Q: What is the target?

A: It is a DUF995 domain-containing protein from Rhizobiaceae, and the binder is a nanobody.

Q: Here is the target sequence: MRKMLSTVGALTFLLSGISAYAVDLPTGAKKVTMEEFKAFADGKHVKVEIFDLEKPVTGDLVWSWKKGTISGKANVDGKMVDVKTKLTFKDGKACSNGKGEKPSCHSIYIDGNKFYEVRDDMKVHAVSTVG

And the starting nanobody: QVQLQESGGGLVQPGGSLRLSCAASGFISIYSVLSWVRQAPGEGREWVSDIRVDDGDTYYADSVKGRFTIARDNVKNTLYLLMDSLKSDDTAVYYCARSVLLFGPIVPPLYWGQGTQVTVSS

Backbone model:
């Protein structure tokens, strides 16, 4: 009797071709609860990149559960702006909004020292690097 | 890559109406806010109206409420400003602009059009 050769499925992902307006969610990224997200990010400085705009937007932000805010500074098309938005949570999503605005809500995925804000259509809105 | 081009300006009598158009090319994010801003001679720029791309909600400056209507055609990627009951104080260059919602509506616009002149005189 001959042994069957086992098939080893090695998936090699080539991260190539960055669109100015899109980034793929890494296959190793794990969707997290809001309690897990808090443990990962609360009170820490993060560097954010936002990809589903016409150009990338970057920033230095703090997500604060105690204050209920996301705050800091962002570079928007070469102009530095202050950021302060309300942080809330709904249906396992992290939500943010400016004063008087409707919230924008995203699922959170974590991979390494990064977290990903992911839209309902599974497109990546933003990537934040902790630390 | 995003370009904004206004049209539809002109000379109109007080009490008249005018419709401005802004053709947008390129990618428009669902997080965008599309705006009309005007600048009268010798004045700074004055915000007129916003529309949110994600849900179509509209906002107006007090000086134009009840007289102006902002609208968007998502298929044609065109922004409109319908101006009714025009006054001499509405004389200005009108710009369409685009900014991002994530930083609130006060974030300076990322892109501007070249403007279209509206003149209200008898």
């Amino acid at each position: 009797m001959r042994k069957m050769l086992s098939t080893v499925g090695a998936l090699t992902f080539l991260l190539s071709g960055i669109s100015a307006y899109a980034v793929d969610l890494p296959t190793g990224a794990k969707k997290v609860t809001m309690e897990e997200f808090k443990a990962f990010a609360d009170g820490k400085h993060v560097k954010v990149e936002i990809f589903d705009l016409e150009k990338p937007v970057t920033g230095d932000l703090v997500w604060s559960w105690k204050k209920g805010t996301i705050s800091g500074k962002a570079n928007v098309d070469g102009k530095m702006v202050d950021v302060k938005t309300k942080l809330t949570f709904k249906d396992g999503k992290a939500c943010s909004n400016g004063k008087g605005e409707k919230p924008s809500c995203h699922s959170i995925y974590i991979d390494g020292n990064k977290f990903y804000e992911v839209r309902d259509d599974m497109k990546v809105h933003a990537v934040s690097t902790v630390g | 890559q995003v370009q904004l081009q206004e049209s539809g300006g002109g000379l109109v009598q007080p009490g008249g109406s005018l419709r401005l158009s802004c053709a947008a090319s390129g990618f428009i994010s669902i997080y965008s806010v599309l705006s009309w801003v005007r600048q009268a001679p010798g004045e700074g720029r004055e915000w007129v109206s916003d529309i949110r791309v994600d849900d179509g909600d509209t906002y107006y400056a007090d000086s134009v409420k009840g007289r102006f209507t902002i609208a968007r055609d998502n298929v044609k990627n065109t922004l409109y400003l319908l101006m009714d009951s025009l006054k001499s104080d509405d004389t200005a260059v009108y710009y369409c602009a685009r900014s991002v919602l994530l930083f609130g509506p006060i974030v300076p616009p990322l892109y501007w059009g070249q403007g279209t002149q509206v003149t209200v005189s008898s």

What is the site like?

A: Its strands carry hydrophobic residues such as Ile50, Val57 and Leu61, while its loops carry charged ones such as Glu54, Lys55 and Lys102. Numbering is sequential along each chain, not an antibody scheme. Structures and effects are computed rather than measured, with each effect resting on a structure prediction model's interface score.

Q: What does the first round, Val100Phe/Ile106Leu in the binder's CDR3, do?

A: The pair is predicted to strengthen binding and becomes the running best. The starting nanobody cannot be placed reliably on the target, whereas Phe100 now lies against the target's Leu53, Glu54, Lys55, Val57 and Val76. Leu106 has no consistent partner, but this round alone cannot divide the credit between the mutations.

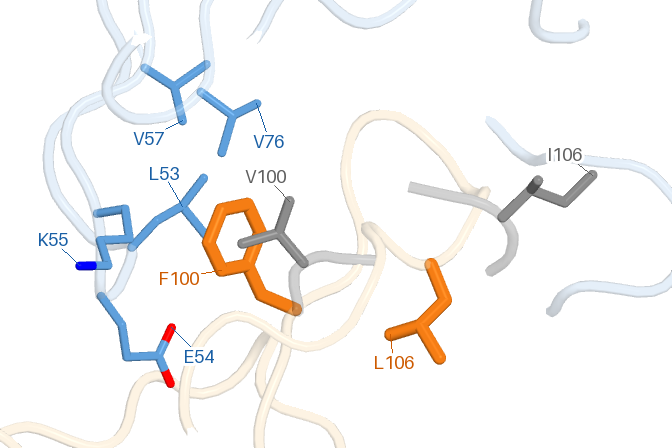
Val100Phe/Ile106Leu, with old side chains gray, new ones orange, and target residues including Leu53, Val57 and Val76 blue. In every panel, a dashed line is a polar contact in that particular model; the discussion ignores those that don't recur across predictions.

Q: How does Tyr111Lys, also in CDR3, fare?

A: It is far inferior by the score. Tyr111 rests against the target's Glu54 and Lys55, and with lysine there is no dependable binding arrangement. Losing the ring's broad surface may matter more than any attraction to Glu54.

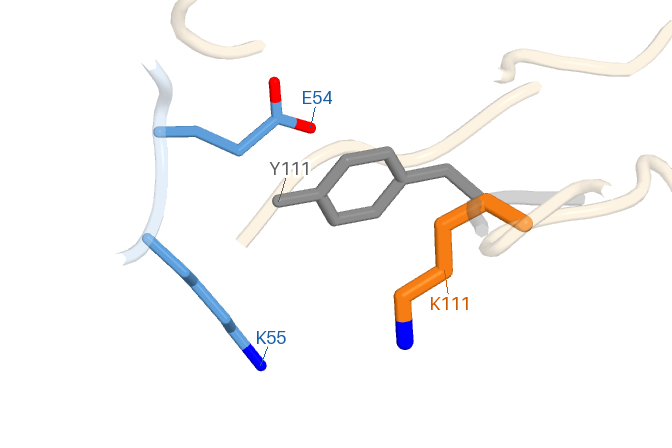
Tyr111Lys beside the target's Glu54 and Lys55.

Q: And Phe100Gln?

A: The predicted effect is negative. Of phenylalanine's target partners, glutamine keeps only Leu53. The binder's Ser29 and Tyr31 gain hydrogen bonds to the target's Asp52, while its Phe27 loses contact with Leu53. A polar amide seems poorly suited to covering the target's Val57 and Val76.

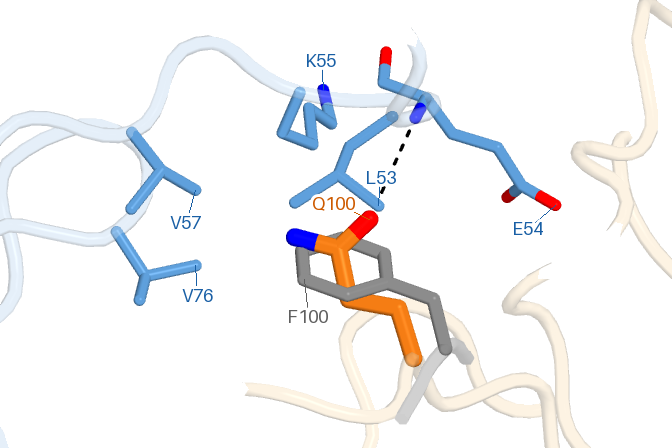
Phe100Gln with the target's Leu53, Val57 and Val76.

Q: What about restoring the starting residue with Phe100Val?

A: That is predicted to weaken binding, and the nanobody's placement becomes uncertain again. Because Leu106 stays, this isolates a contribution from Phe100. Valine is probably too short to span the same patch.

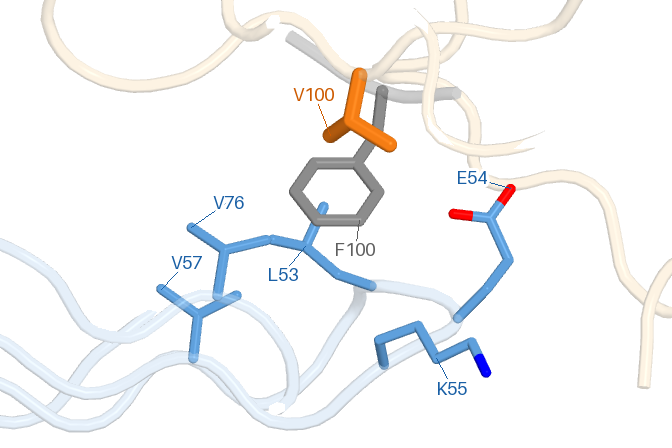
Phe100Val near the target's Leu53, Lys55 and Val57.

Q: What happens with Phe100Met?

A: It is inferior by the score, so Phe100 stays. No trustworthy arrangement emerges to replace the ring's contacts. Methionine is hydrophobic and fairly long, which suggests that this patch prefers a flat, rigid ring to a flexible chain.

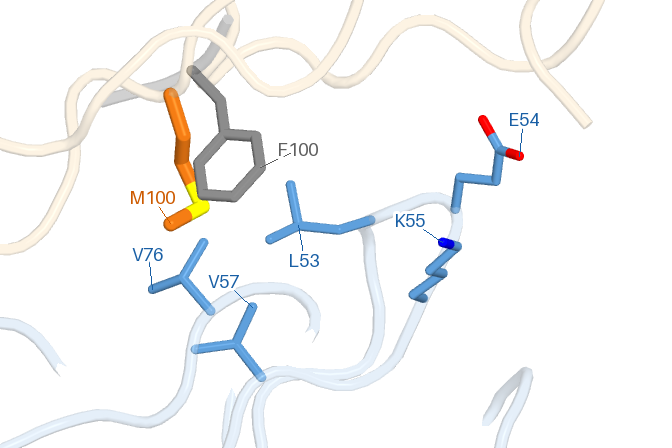
Phe100Met with the target's Leu53, Val57 and Val76.

Q: How does Leu110His in CDR3 compare?

A: It is predicted to be helpful and joins the running best. Leucine touches the target's Val76; histidine instead lies against Glu54 and Lys55 and hydrogen-bonds to Glu54. The binder's Ser29 also gains a hydrogen bond to the target's Asp52 backbone. A polar ring plausibly suits this charged loop, offering both a packing surface and a hydrogen-bond donor.

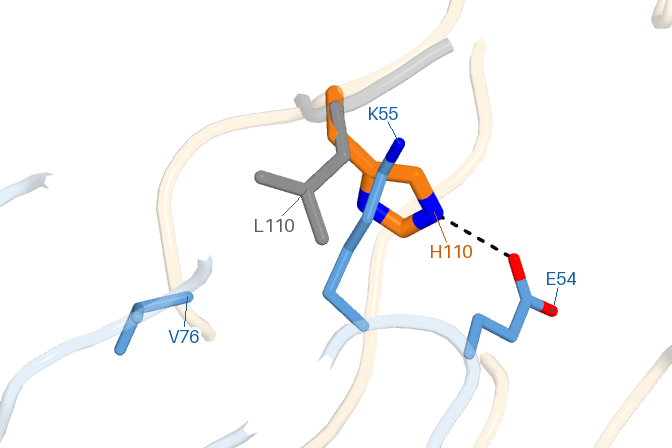
Leu110His among the target's Glu54, Lys55 and Val76.

Q: What does Leu106Gly do?

A: The predicted effect is strongly negative. Leu106 only grazes the target's Glu101, and glycine has no lasting contact, yet the nanobody shifts. Its Phe100 loses the target's Lys55 and Val57, and its Tyr31 loses Arg119. New contacts from the binder's Ser29, Arg52 and Leu102 do not compensate. Glycine's backbone freedom may change how CDR3 sits.

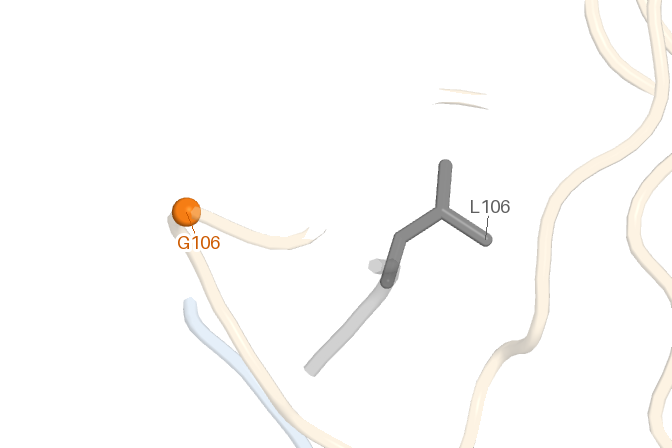
Leu106Gly, with the old binder laid onto the new pose.

Q: And Tyr111Asp?

A: It is predicted to weaken binding greatly. In the running best, Tyr111 both touches and hydrogen-bonds to the target's Lys55; with aspartate, the complex is unresolved. Both charges fare badly here, pointing to a need for tyrosine's size and shape.

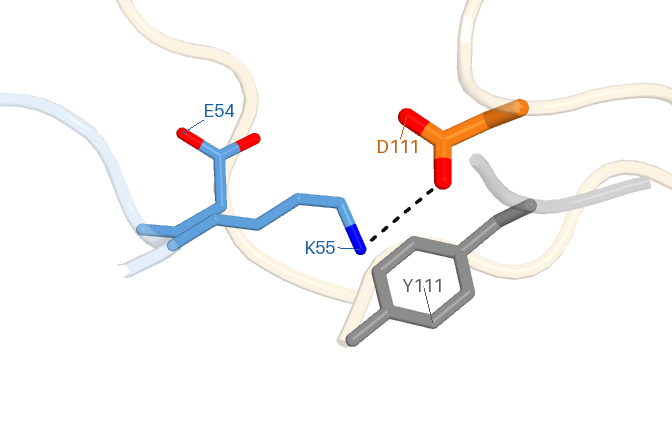
Tyr111Asp next to the target's Glu54 and Lys55.

Q: What comes of Leu102Phe in CDR3?

A: By the score, it is far inferior. Leu102 sits against the target's Val57, and the phenylalanine variant finds no convincing fit. Both are hydrophobic, so the wider ring may simply lack room.

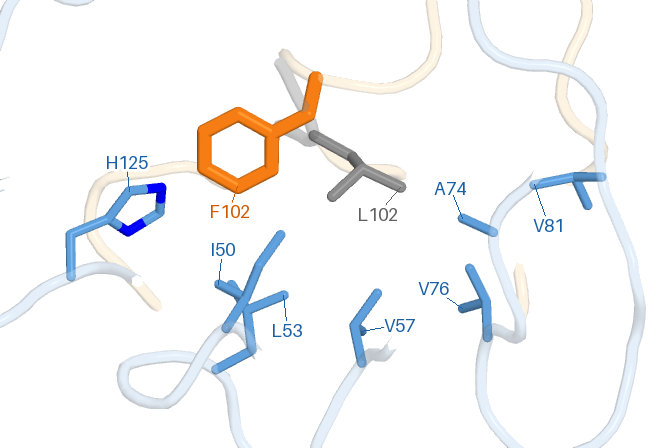
Leu102Phe amid target residues including Ile50, Val57 and Val76.

Q: How about Ser99Asn, in the same loop?

A: This is predicted to be very harmful. Ser99 makes only glancing contact with the target's Glu54, yet asparagine leaves the placement in doubt. The contacts do not explain so large a loss.

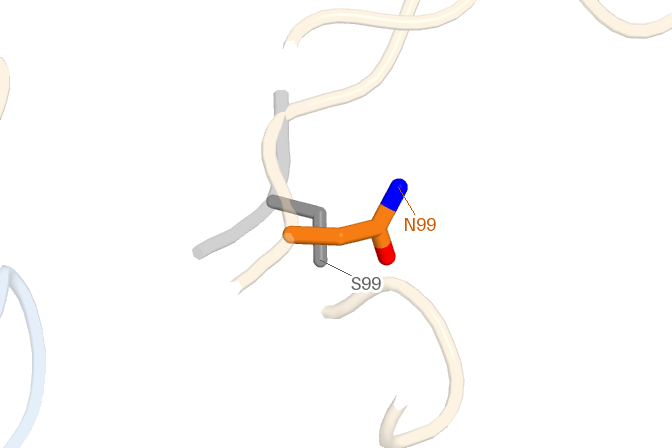
Ser99Asn in the binder's CDR3.

Q: What does the round with Phe103Leu in CDR3 show?

A: The mutation is predicted to be harmless but brings no gain, so it is not kept. Phe103 contacts the target's Ile50, Leu61, Val83 and Thr85. Leucine keeps Val83 and Thr85 and adds Ile70, retaining the backbone hydrogen bond to Thr85 but not that to Ser96. The binder's Phe27 also loses the target's Leu53. This hydrophobic pocket apparently accepts more than one shape.

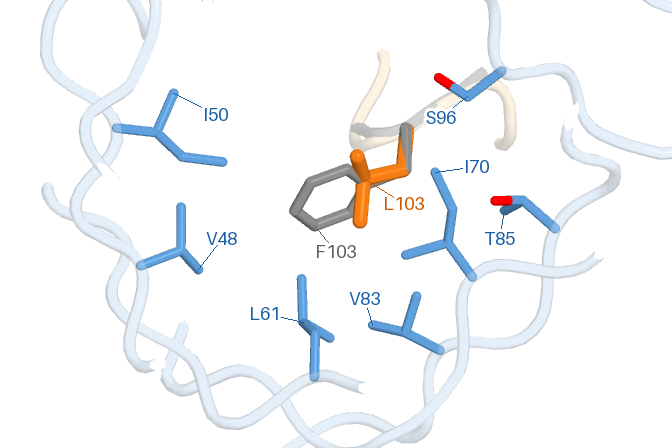
Phe103Leu with the target's Ile50, Leu61, Ile70, Val83 and Thr85.

Q: And Leu106His?

A: Predicted binding weakens sharply. Leucine's faint contact with the target's Glu101 gives way to a complex too uncertain to interpret. Together with glycine, this suggests that leucine supports the loop's shape, although its target contacts do not show why.

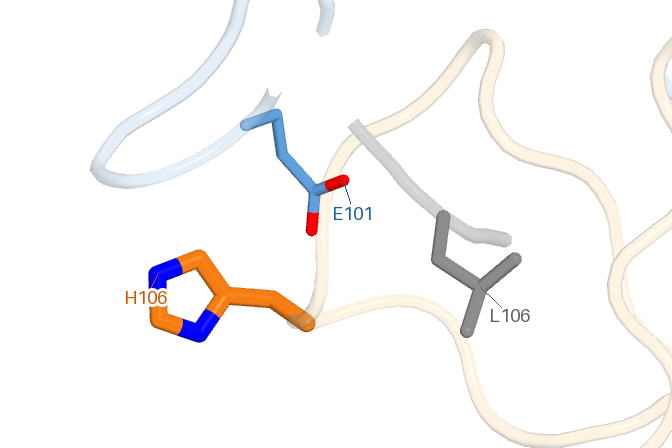
Leu106His laid onto the earlier design's pose, near the target's Glu101.

Q: What about Ile28Arg in CDR1?

A: It has a large negative predicted effect. Ile28 hardly reaches the target's Glu54, but the arginine variant has no reliable placement. Contacts offer little explanation; a long, charged side chain might disturb CDR1.

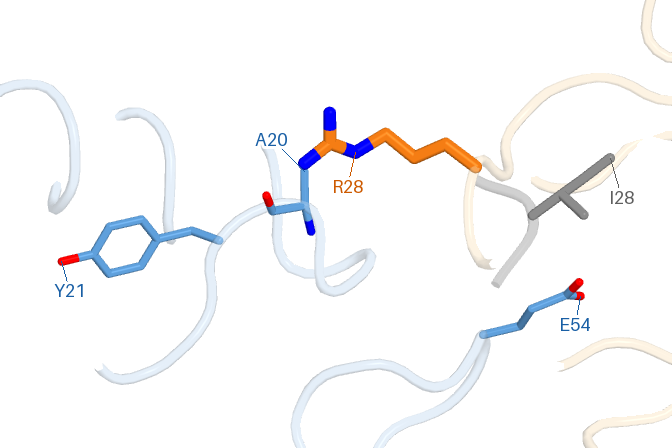
Ile28Arg laid onto the earlier design's pose, with the target's Ala20, Tyr21 and Glu54.

Q: How does Phe103Tyr fare?

A: It is superior by the score and becomes the running best. Tyrosine keeps the target's Ile50, Leu61 and Thr85, adds packing against Trp63, Ile70, Ser96 and Glu117, and hydrogen-bonds to Glu117. The Val83 contact and the backbone bond to Ser96 drop out. The likely advantage is a hydroxyl that reaches an acidic partner while the ring still fills the hydrophobic pocket.

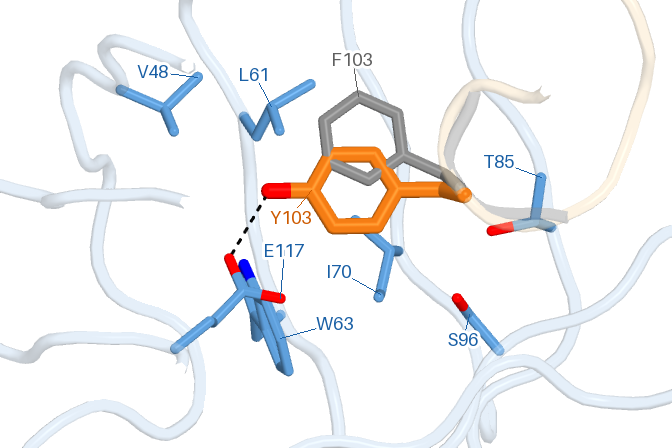
Phe103Tyr with the target's Leu61, Trp63, Ile70 and Glu117.

Q: What does Ser32Arg/Tyr59Val, spanning CDR1 and CDR2, do?

A: Together they are predicted to be very harmful. Beforehand, Ser32 hydrogen-bonds to the target's Glu54 and Tyr59 has no consistent target contact; afterwards, the nanobody cannot be positioned with confidence. Arginine may crowd the space that serine fits, but either mutation could be responsible.

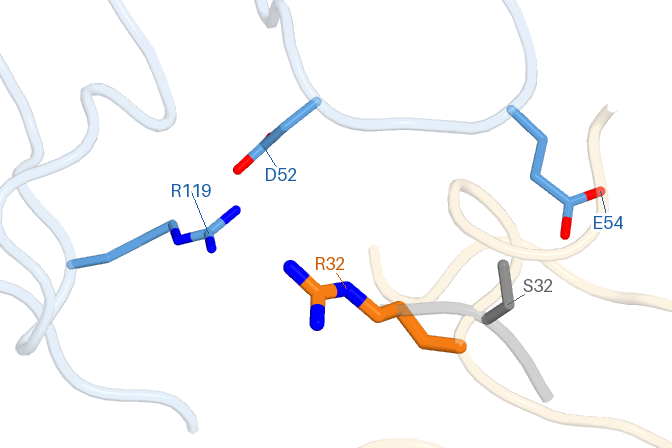
Ser32Arg laid onto the earlier design's pose, with the target's Asp52, Glu54 and Arg119.

Q: And Tyr103Val?

A: That design is far inferior by the score. Tyrosine's extensive packing and its bond to the target's Glu117 give way to an uncertain complex. Since leucine matches phenylalanine here, a ring seems dispensable, but valine is probably too short for the pocket.

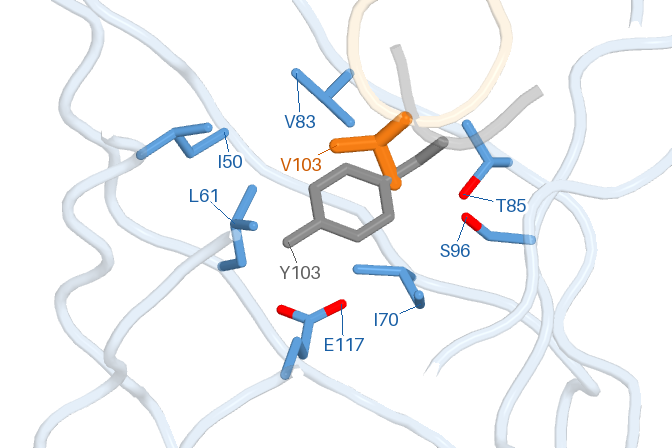
Tyr103Val with the target's Ile50, Leu61, Thr85 and Glu117.

Q: What happens with Pro105Ala in CDR3?

A: The predicted effect is positive, and the running best takes it on. Proline lies against the target's Thr85 and Gly98, whereas alanine meets Leu5. The binder's Tyr103 gains backbone hydrogen bonds to the target's Ser96 and Asn97, and its Arg52 forms a salt bridge with Glu101. Removing proline's constraint may let the loop align with the target's backbone.

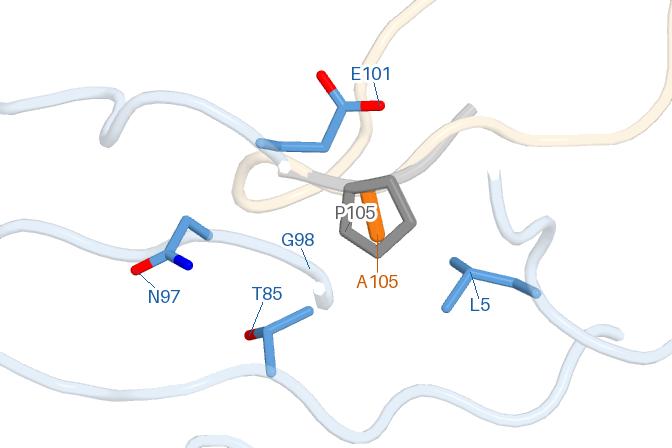
Pro105Ala with the target's Leu5, Thr85, Asn97, Gly98 and Glu101.

Q: How does Asp57Glu in CDR2 compare?

A: It is about level by the score and is not carried forward. Either acid forms a salt bridge with the target's Lys102, although the binder's Phe27 loses its contact with Leu53. Charge seems to matter more than length here.

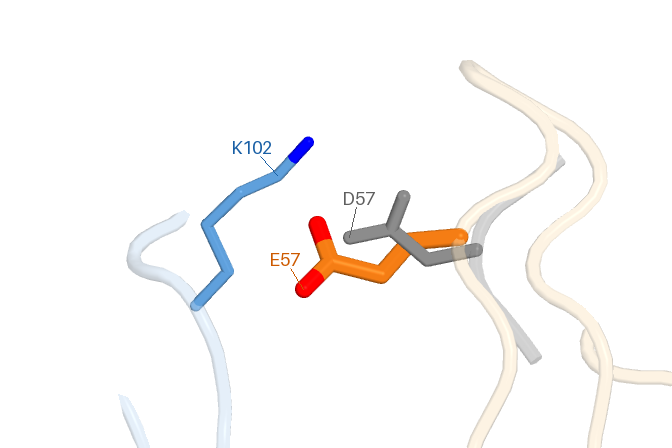
Asp57Glu beside the target's Lys102.

Q: Which design is best overall?

A: The one carrying Val100Phe/Phe103Tyr/Pro105Ala/Ile106Leu/Leu110His, all in CDR3. It is far superior to the start by the score, with a confidently predicted interface.

Its sequence is: QVQLQESGGGLVQPGGSLRLSCAASGFISIYSVLSWVRQAPGEGREWVSDIRVDDGDTYYADSVKGRFTIARDNVKNTLYLLMDSLKSDDTAVYYCARSFLLYGALVPPHYWGQGTQVTVSS

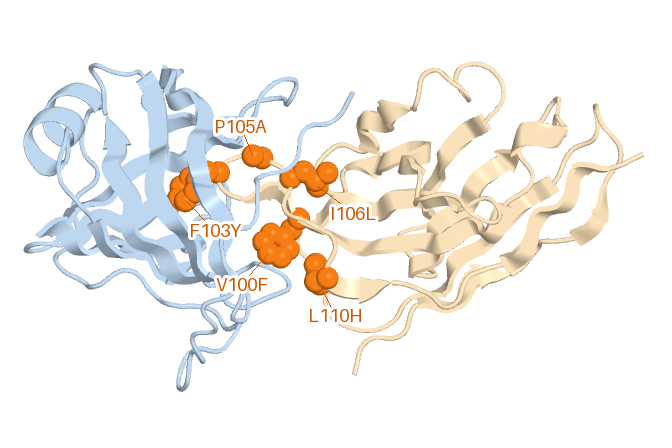
The whole final complex, with the target pale blue, the binder pale orange, and side chains that differ from the start as orange spheres.

Q: What does this target want from a binder?

A: The predictions favor a CDR3 that covers hydrophobic strands while satisfying nearby polar groups. That means phenylalanine at 100 against the target's Leu53, Val57 and Val76, leucine at 102 against Val57, and tyrosine at 103 filling the pocket and reaching Glu117. Alanine is preferred to proline at 105, and leucine to glycine or histidine at 106; in the final model both meet the target's N-terminal segment.

Around that core, they favor polar partners for charged loops. The binder's Ser32, Arg98 and His110 engage the target's Glu54, and its Tyr111 engages Lys55. In CDR2, Asp50 pairs with the target's Arg2, Arg52 with Glu101, and Asp55 and either acid at 57 with Lys102.

They disfavor giving up the rings at 100 and 111, phenylalanine at 102, and valine at 103. Arginine at 28, asparagine at 99 and Ser32Arg/Tyr59Val also fare badly. A residue with little target contact is not necessarily free to change.